# Nanobody variants against a UspA domain-containing protein

The target is a UspA domain-containing protein from Eubacteriales.

Target sequence: MNQPSVVVCVTDQQSCVRLIHEGSRISVENSLPLYVLSVVPLKVAPRSCGEALEYLFSASREAGAEMTVFYHCDVLSTALSFIHKRNAAHVVLGQGSTADSSFIKGMMEGCGASIHVVDKNGSKTDYPTSARLDYNRGA

Starting nanobody, numbered sequentially along the chain like the target: EVQLVESGGGLVQPGGSLRLSCVGSGRGVEYANMGWYRQAPGQEPEFLARINPLGYTAYADSVKGRFTISRDLAKSTVYLQMDYLKPEDTAVYYCNAINFVLNINAWGQGTQVTVSS

A model of the two together, with the target as the first chain:
Amino acid sequence: MNQPSVVVCVTDQQSCVRLIHEGSRISVENSLPLYVLSVVPLKVAPRSCGEALEYLFSASREAGAEMTVFYHCDVLSTALSFIHKRNAAHVVLGQGSTADSSFIKGMMEGCGASIHVVDKNGSKTDYPTSARLDYNRGA
Amino acid sequence: EVQLVESGGGLVQPGGSLRLSCVGSGRGVEYANMGWYRQAPGQEPEFLARINPLGYTAYADSVKGRFTISRDLAKSTVYLQMDYLKPEDTAVYYCNAINFVLNINAWGQGTQVTVSS
Repeated sequence: MNQPSVVVCVTDQQSCVRLIHEGSRISVENSLPLYVLSVVPLKVAPRSCGEALEYLFSASREAGAEMTVFYHCDVLSTALSFIHKRNAAHVVLGQGSTADSSFIKGMMEGCGASIHVVDKNGSKTDYPTSARLDYNRGA
Repeated sequence: EVQLVESGGGLVQPGGSLRLSCVGSGRGVEYANMGWYRQAPGQEPEFLARINPLGYTAYADSVKGRFTISRDLAKSTVYLQMDYLKPEDTAVYYCNAINFVLNINAWGQGTQVTVSS
């Protein structure tokens, strides 16, 4: 299926519910299916992330989304593979405590979707595909 | 299986108001994006508005400011409030429920709205 989608990348933190809500807005505005993705590094003990992931599964279900969790040593490559598999037209990422800047940079460089970055205060910055050079110069 | 039943259509004078209702039933309807479309004779169907499970909305430019979509999850009902109606709003209005993850794509039977003097 080649239908475009919205993919929200979350970490194992309950505060990532803000990202799911932003993905939900984009989903309704563009009439696209909504997916939530978490890639948990293999170095992280599974029980240390369980409560947050259960919270995010519940929030994803309430938004009408499907949430997928991978446990993988290569977080960025795994996320990019999922984004390509789902034909994402929009990707939502957190900034600061929800995702680090090297992950955001890797996503900007590795996918063709419009990128939406949401900070911990709920403020967002949008990077359409044509604006990727601007992020590298002054984001 | 999701089933949708529209109601509230009728004859109204230009400048008037009308509220359409769409009652949904079936597994997973509370997780669906709900929308309203219309089709006038000899024309293509037109998207009007949709509302997702979290209450976020989107509108076609042709109806912004005149039409308001809302949702009562407890009653499994979606509403379309239509204000300042014009003769060109005359059409059959359809409710739709979509969730691609749950394989929901349901349509109601339609309700006629006629705006004339």

All structures and binding outcomes here are predictions from computed models of the complex, not measurements.

## 1. Isoleucine 51 to tyrosine

The binder's Ile51, in CDR2, only grazes the target's Val28. With tyrosine there, the modelled interface deteriorates sharply, and the starting design remains the running best. The variant has no reliable docking pose. So slight a contact does not explain the loss, but a bulky ring may disturb the way CDR2 sits against the nanobody's own core.

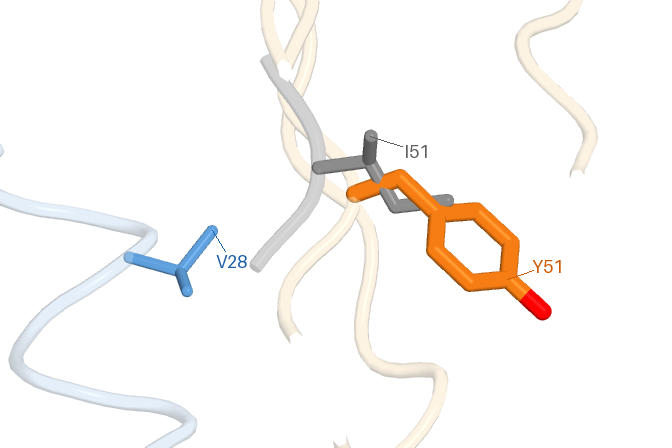
Isoleucine 51 to tyrosine near Val28, with the old side chain gray, the new one orange and target residues blue. Here and below, any dashes link polar atoms that lie close in one sampled model; the description keeps to bonds found in a majority of the models.

## 2. Asparagine 52 to aspartate

Asn52 in CDR2 hydrogen bonds to both the side chain and backbone of the target's helical Ser24, and lies against Val28. The mutation is computed to be strongly unfavorable and is dropped. No dependable pose emerges. Aspartate has nearly the same shape, but it cannot donate a hydrogen bond to a backbone carbonyl, and its charge is probably costly to bury beside valine.

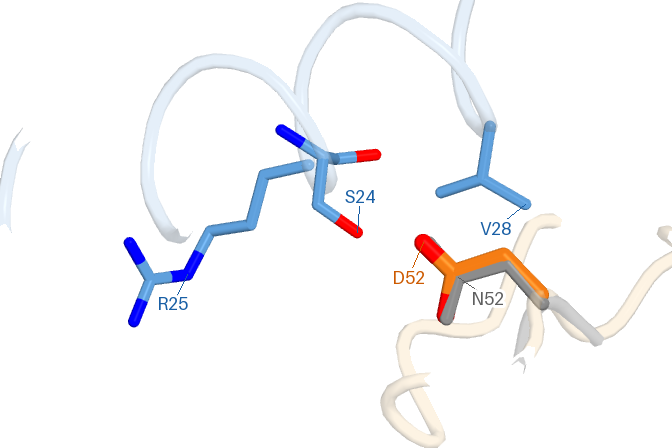
Asparagine 52 to aspartate, overlaid on the earlier pose, with target Ser24, Arg25 and Val28.

## 3. Arginine 50 to phenylalanine

Arg50 in CDR2 hydrogen bonds to the backbone of the target's Val28 and rests on Val28 and Ser31, where a helix gives way to a loop. Phenylalanine is far inferior by the score, so arginine stays. The model cannot place this variant with confidence, plausibly because the ring offers nothing to the backbone carbonyls exposed at a helix end.

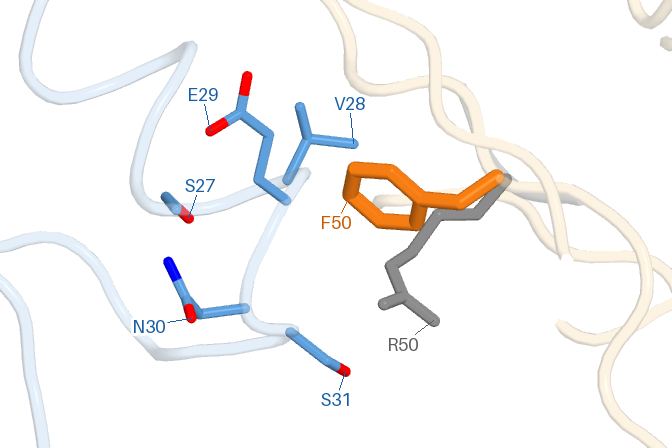
Arginine 50 to phenylalanine, overlaid on the earlier pose, with target residues Ser27 through Ser31.

## 4. Tyrosine 31 to arginine

Tyr31 in CDR1 lies against Arg61 and Glu62 on another target helix. The modelled interface improves greatly, and this variant becomes the running best. Arg31 still packs against Arg61, despite their like charges, while the binder's Leu54 gains a contact with Glu62. A flexible side chain may let the neighboring loops settle more closely, though the contacts do not fully explain so large a gain.

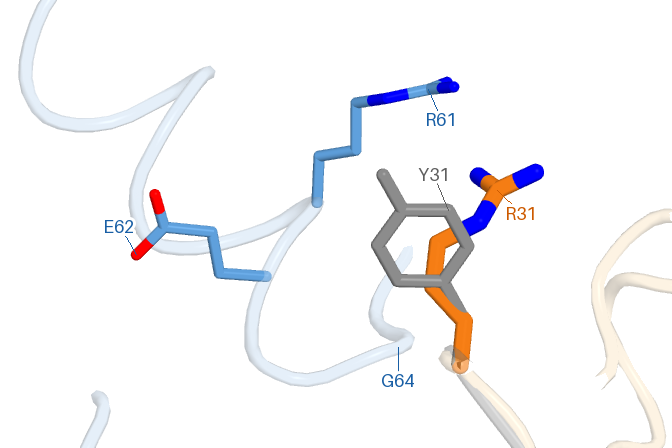
Tyrosine 31 to arginine, with target Arg61, Glu62 and Gly64.

## 5. Isoleucine 51 to proline

This mutation, made on the Arg31 design, replaces the binder residue that brushes the target's Val28. It is predicted to reduce affinity severely and is not kept. No convincing pose is found. Proline removes a backbone hydrogen bond donor and restricts the chain, so both it and tyrosine may upset a supporting role that isoleucine plays in CDR2.

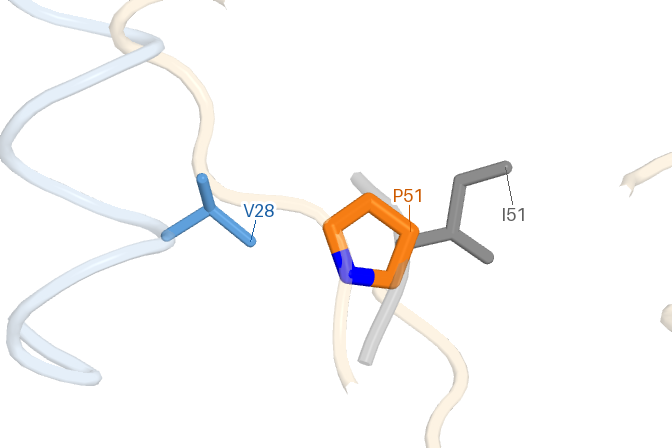
Isoleucine 51 to proline, overlaid on the earlier pose, with target Val28.

## 6. Asparagine 105 to aspartate

Asn105 in CDR3 has no lasting contact with the target. Aspartate is computed to be favorable and joins Arg31 in the running best. It makes no lasting contact either, so any benefit is presumably indirect, perhaps through loop shape or overall charge.

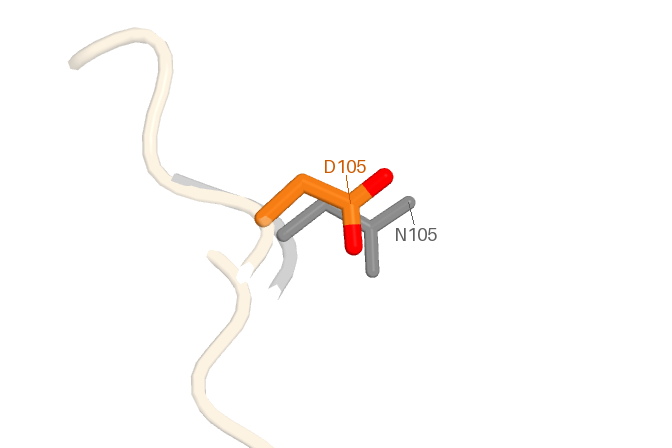
Asparagine 105 to aspartate, with no target residue near enough to draw.

## 7. Isoleucine 98 to asparagine

Ile98, also in CDR3, has no consistent partner on the target. The asparagine variant is superior by the score, and the running best now carries Arg31, Asn98 and Asp105. Asn98 likewise stays clear of the target, leaving the gain unexplained by contacts. It might influence how the loop presents the binder's adjacent Asn99, Phe100 and Val101, which do touch the target.

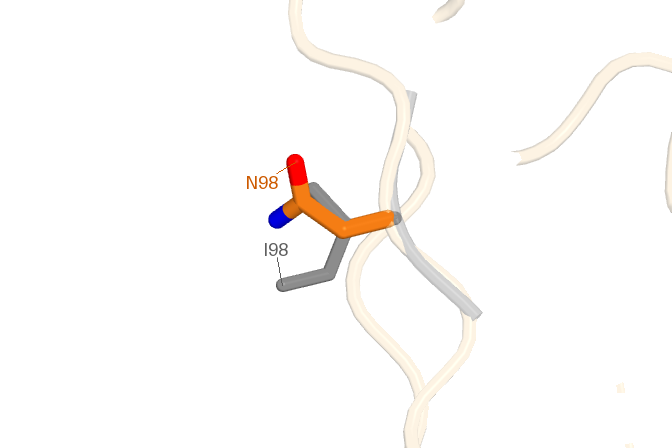
Isoleucine 98 to asparagine, with no target residue within drawing range.

## 8. Arginine 50 to histidine

In the running best, the binder's Arg50 hydrogen bonds to the backbones of both Val28 and Glu29 on the target, and still rests on Val28 and Ser31. Histidine makes the modelled interface deteriorate badly and is discarded. The pose becomes uncertain. Histidine can donate hydrogen bonds, but it is shorter and mostly neutral, and probably cannot span the same carbonyls.

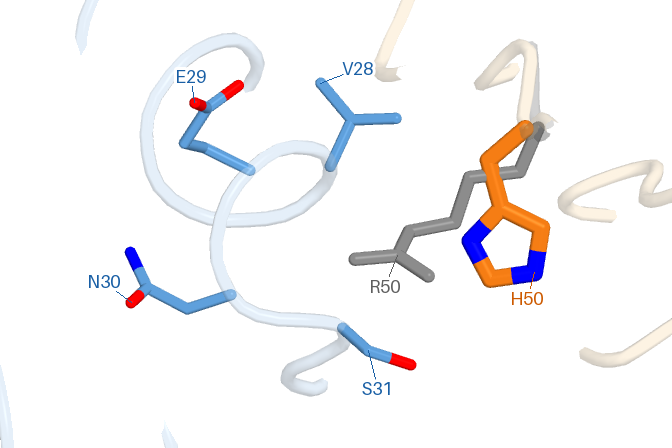
Arginine 50 to histidine, overlaid on the earlier pose, with target Val28, Glu29, Asn30 and Ser31.

## 9. Arginine 50 to asparagine

An amide now replaces the binder's guanidinium group that bonds to the backbone of target Val28 and Glu29. A large drop in affinity is expected, and the running best is unchanged. Again there is no trustworthy pose. Taken with phenylalanine and histidine, this suggests that the site needs arginine's combination of reach, positive charge and multiple donors.

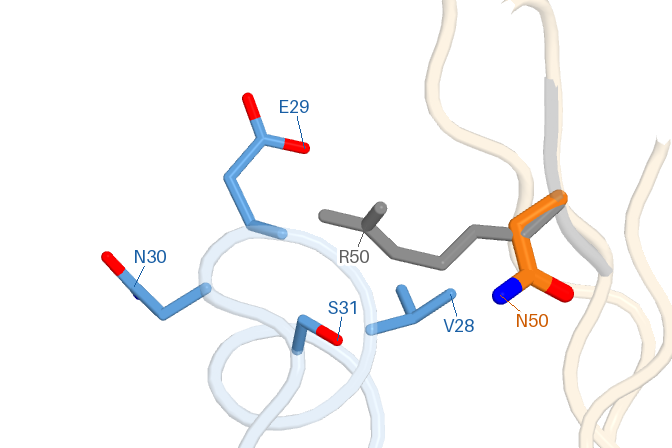
Arginine 50 to asparagine, overlaid on the earlier pose, with target residues Val28 through Ser31.

## 10. Leucine 54 to proline

Leu54 in CDR2 touches the target's His21 and Ala63, bridging two helices. Proline is computed to be highly unfavorable, so leucine is retained. The variant lacks a well-defined pose. Its compact ring likely falls short of the gap that leucine fills, and may also distort the turn.

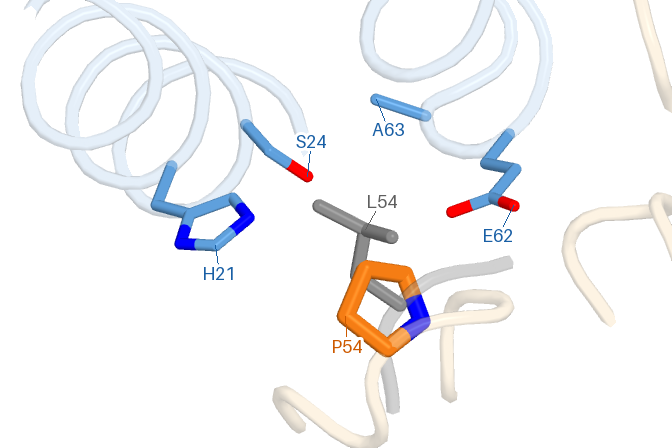
Leucine 54 to proline, with target His21, Ser24, Glu62 and Ala63.

## 11. Valine 101 to leucine

Val101 in CDR3 sits against the target's loop residue Pro33 and strand residues Tyr35 and Glu66. By the score the two designs are about level, and the running best keeps valine. Leu101 holds the same contacts and adds Ala65. This patch appears to have room for a larger aliphatic group without rewarding it.

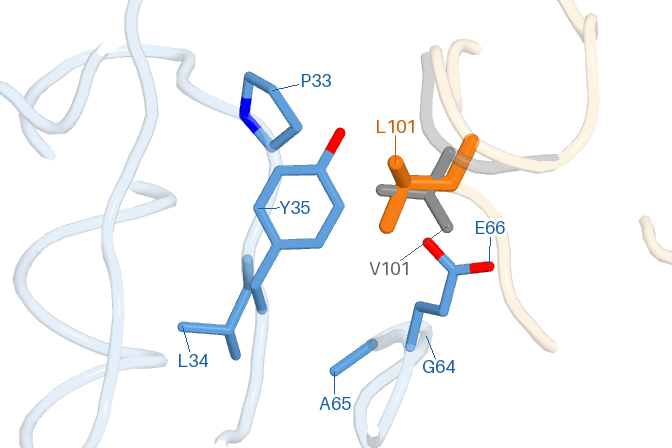
Valine 101 to leucine, with target Pro33, Tyr35, Ala65 and Glu66 among the residues shown.

## 12. Tyrosine 56 to phenylalanine

Tyr56 in CDR2 lies along the target helix at His21, Ser24 and Arg25, and hydrogen bonds to His21. Predicted affinity is essentially unchanged, and the mutation is not adopted. Phe56 loses the hydrogen bond but preserves the packing, which suggests that the ring matters more than its hydroxyl.

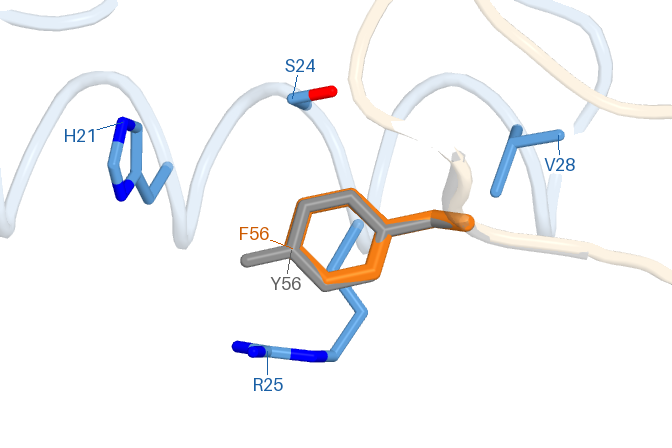
Tyrosine 56 to phenylalanine, with target His21, Ser24, Arg25 and Val28.

## 13. Proline 53 to isoleucine

Pro53 in CDR2 nestles against the target's Ala63. The modelled interface deteriorates steeply with isoleucine, and proline stays. No reliable pose remains. Both residues are nonpolar, so shape is the likelier issue: proline may hold the turn that positions the binder's Asn52 and Leu54, while isoleucine is bulkier and constrains the backbone less.

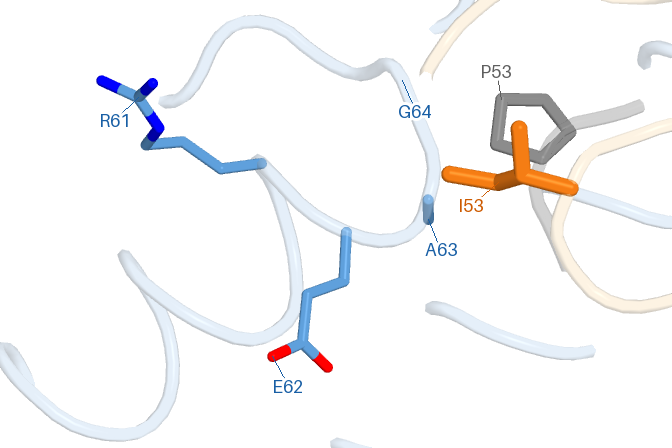
Proline 53 to isoleucine, with target residues Arg61 through Gly64.

## 14. Leucine 54 to isoleucine

This mutation moves the branch point of the binder side chain that meets target His21 and Ala63. The variant is inferior by the score and is set aside. Ile54 keeps both contacts and adds Ser24, but the hydrogen bonds from binder Arg50 to the Glu29 backbone and from binder Tyr56 to His21 disappear. Branching nearer the backbone may nudge CDR2 out of alignment, costing more than the extra contact supplies.

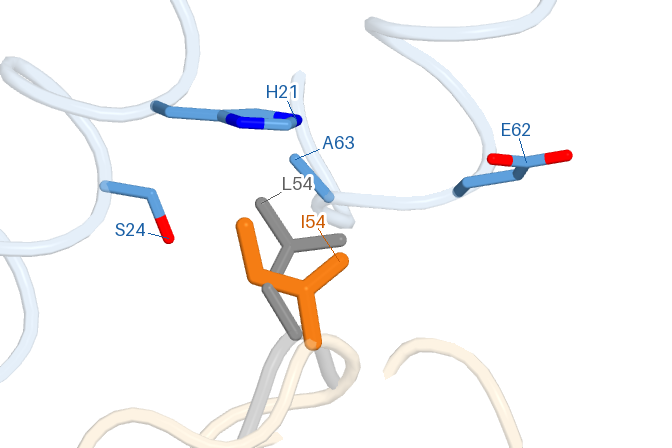
Leucine 54 to isoleucine, with target His21, Ser24, Glu62 and Ala63.

## 15. Leucine 54 to serine

Here a small polar residue takes the binder's place between target His21 and Ala63. Serine is expected to reduce affinity greatly and is not carried forward. The model settles on no clear pose, probably because serine leaves most of leucine's nonpolar space empty.

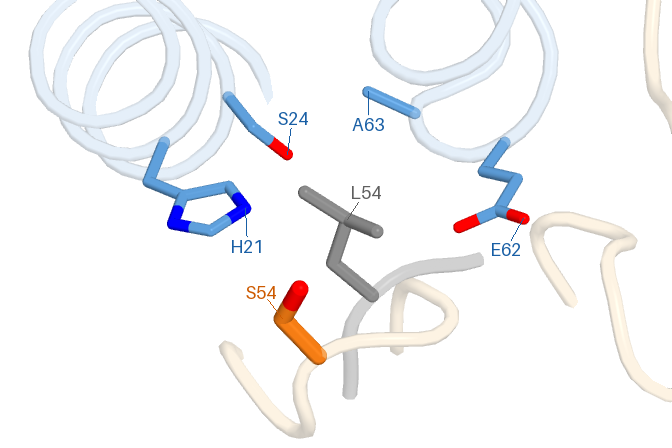
Leucine 54 to serine, with target His21, Ser24, Glu62 and Ala63.

## 16. Leucine 54 to tryptophan

A large aromatic group replaces the binder's leucine against target His21 and Ala63. The change is computed to be very unfavorable, leaving the running best as it is. Its placement on the target is uncertain. Hydrophobicity alone seems insufficient, and the indole is likely too big for the space between the helices.

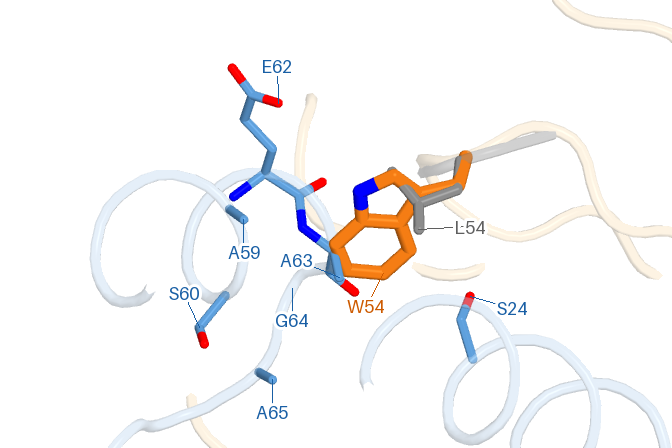
Leucine 54 to tryptophan, overlaid on the earlier pose, with target Ser24, Ala59, Glu62 and Ala63 among the residues shown.

## 17. Threonine 57 to valine

Thr57 in CDR2 makes only glancing contact with the target's Val28 and Glu29. The modelled interface is about as good as before, and threonine remains in the running best. Val57 skims Val28 alone. Exchanging a hydroxyl for a similarly sized methyl apparently matters little at this edge.

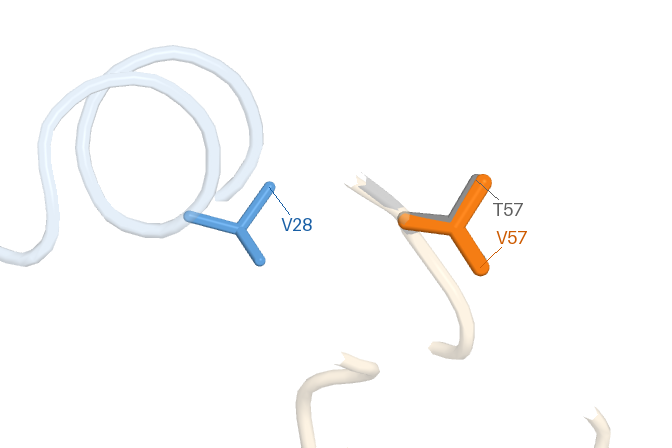
Threonine 57 to valine, with target Val28.

## 18. Leucine 54 to aspartate

This variant puts a negative charge where the binder's leucine contacts target His21 and Ala63. It is far inferior by the score and is rejected. No credible pose results. Aspartate gives up nonpolar packing and would sit near the target's Glu62, which fits the inference that this site selects for leucine's size, shape and hydrophobicity together.

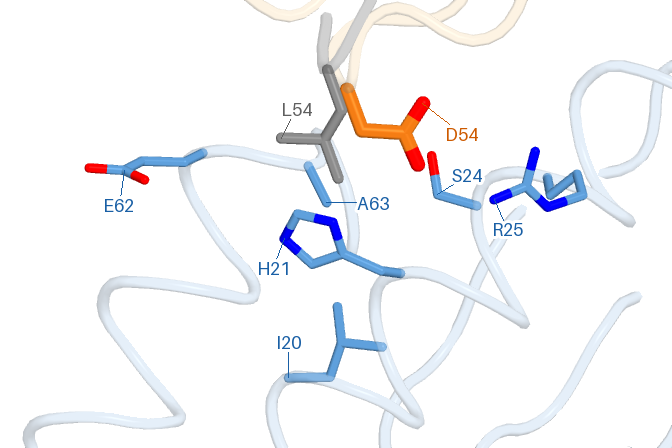
Leucine 54 to aspartate, overlaid on the earlier pose, with target His21, Ser24, Glu62 and Ala63 among the residues shown.

## The best design and what the target favors

The best design carries tyrosine 31 to arginine, isoleucine 98 to asparagine and asparagine 105 to aspartate. It is far superior to the start by the score, and its interface is predicted with confidence.

Final sequence: EVQLVESGGGLVQPGGSLRLSCVGSGRGVERANMGWYRQAPGQEPEFLARINPLGYTAYADSVKGRFTISRDLAKSTVYLQMDYLKPEDTAVYYCNANNFVLNIDAWGQGTQVTVSS

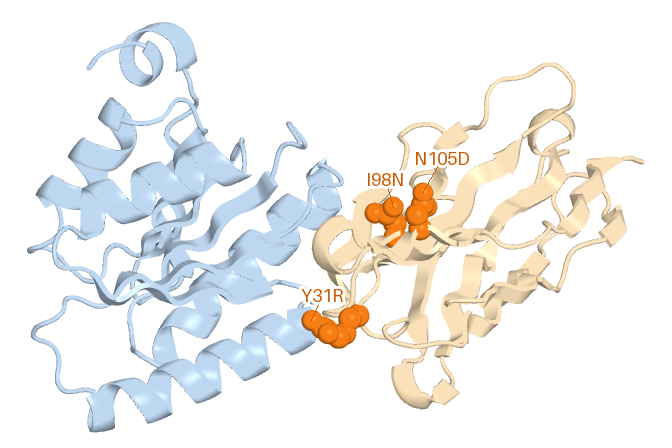
The final complex, with the target pale blue, the binder pale orange and side chains that differ from the start as orange spheres.

The predictions favor a binder whose CDR2 fits closely against two target helices. That means long, hydrogen-donating Arg50 for the backbone of target Val28 and Glu29, neutral Asn52 for Ser24, compact Pro53 against Ala63, and Leu54 between His21 and Ala63. Ile51 seems to support this arrangement. Binder position 56 accepts either tyrosine or phenylalanine along the helix, and position 57 either threonine or valine.

In CDR1, arginine is favored over tyrosine at position 31. In the final model it packs against the target's Arg61 and hydrogen bonds to its backbone, so a nearby like charge need not rule out a mutation.

In CDR3, Asn99 bonds to the backbone of target Gly64 and Phe100 covers Gln3 and Pro33, though neither binder residue is tested by mutation. Valine or leucine serves at position 101, and polar Asn98 and acidic Asp105 are favored without steady target contact.

The predictions argue against shortening or neutralizing Arg50, placing aspartate at 52 or 54, or changing the shapes of Ile51, Pro53 and Leu54, where even leucine's isomer carries a computed cost.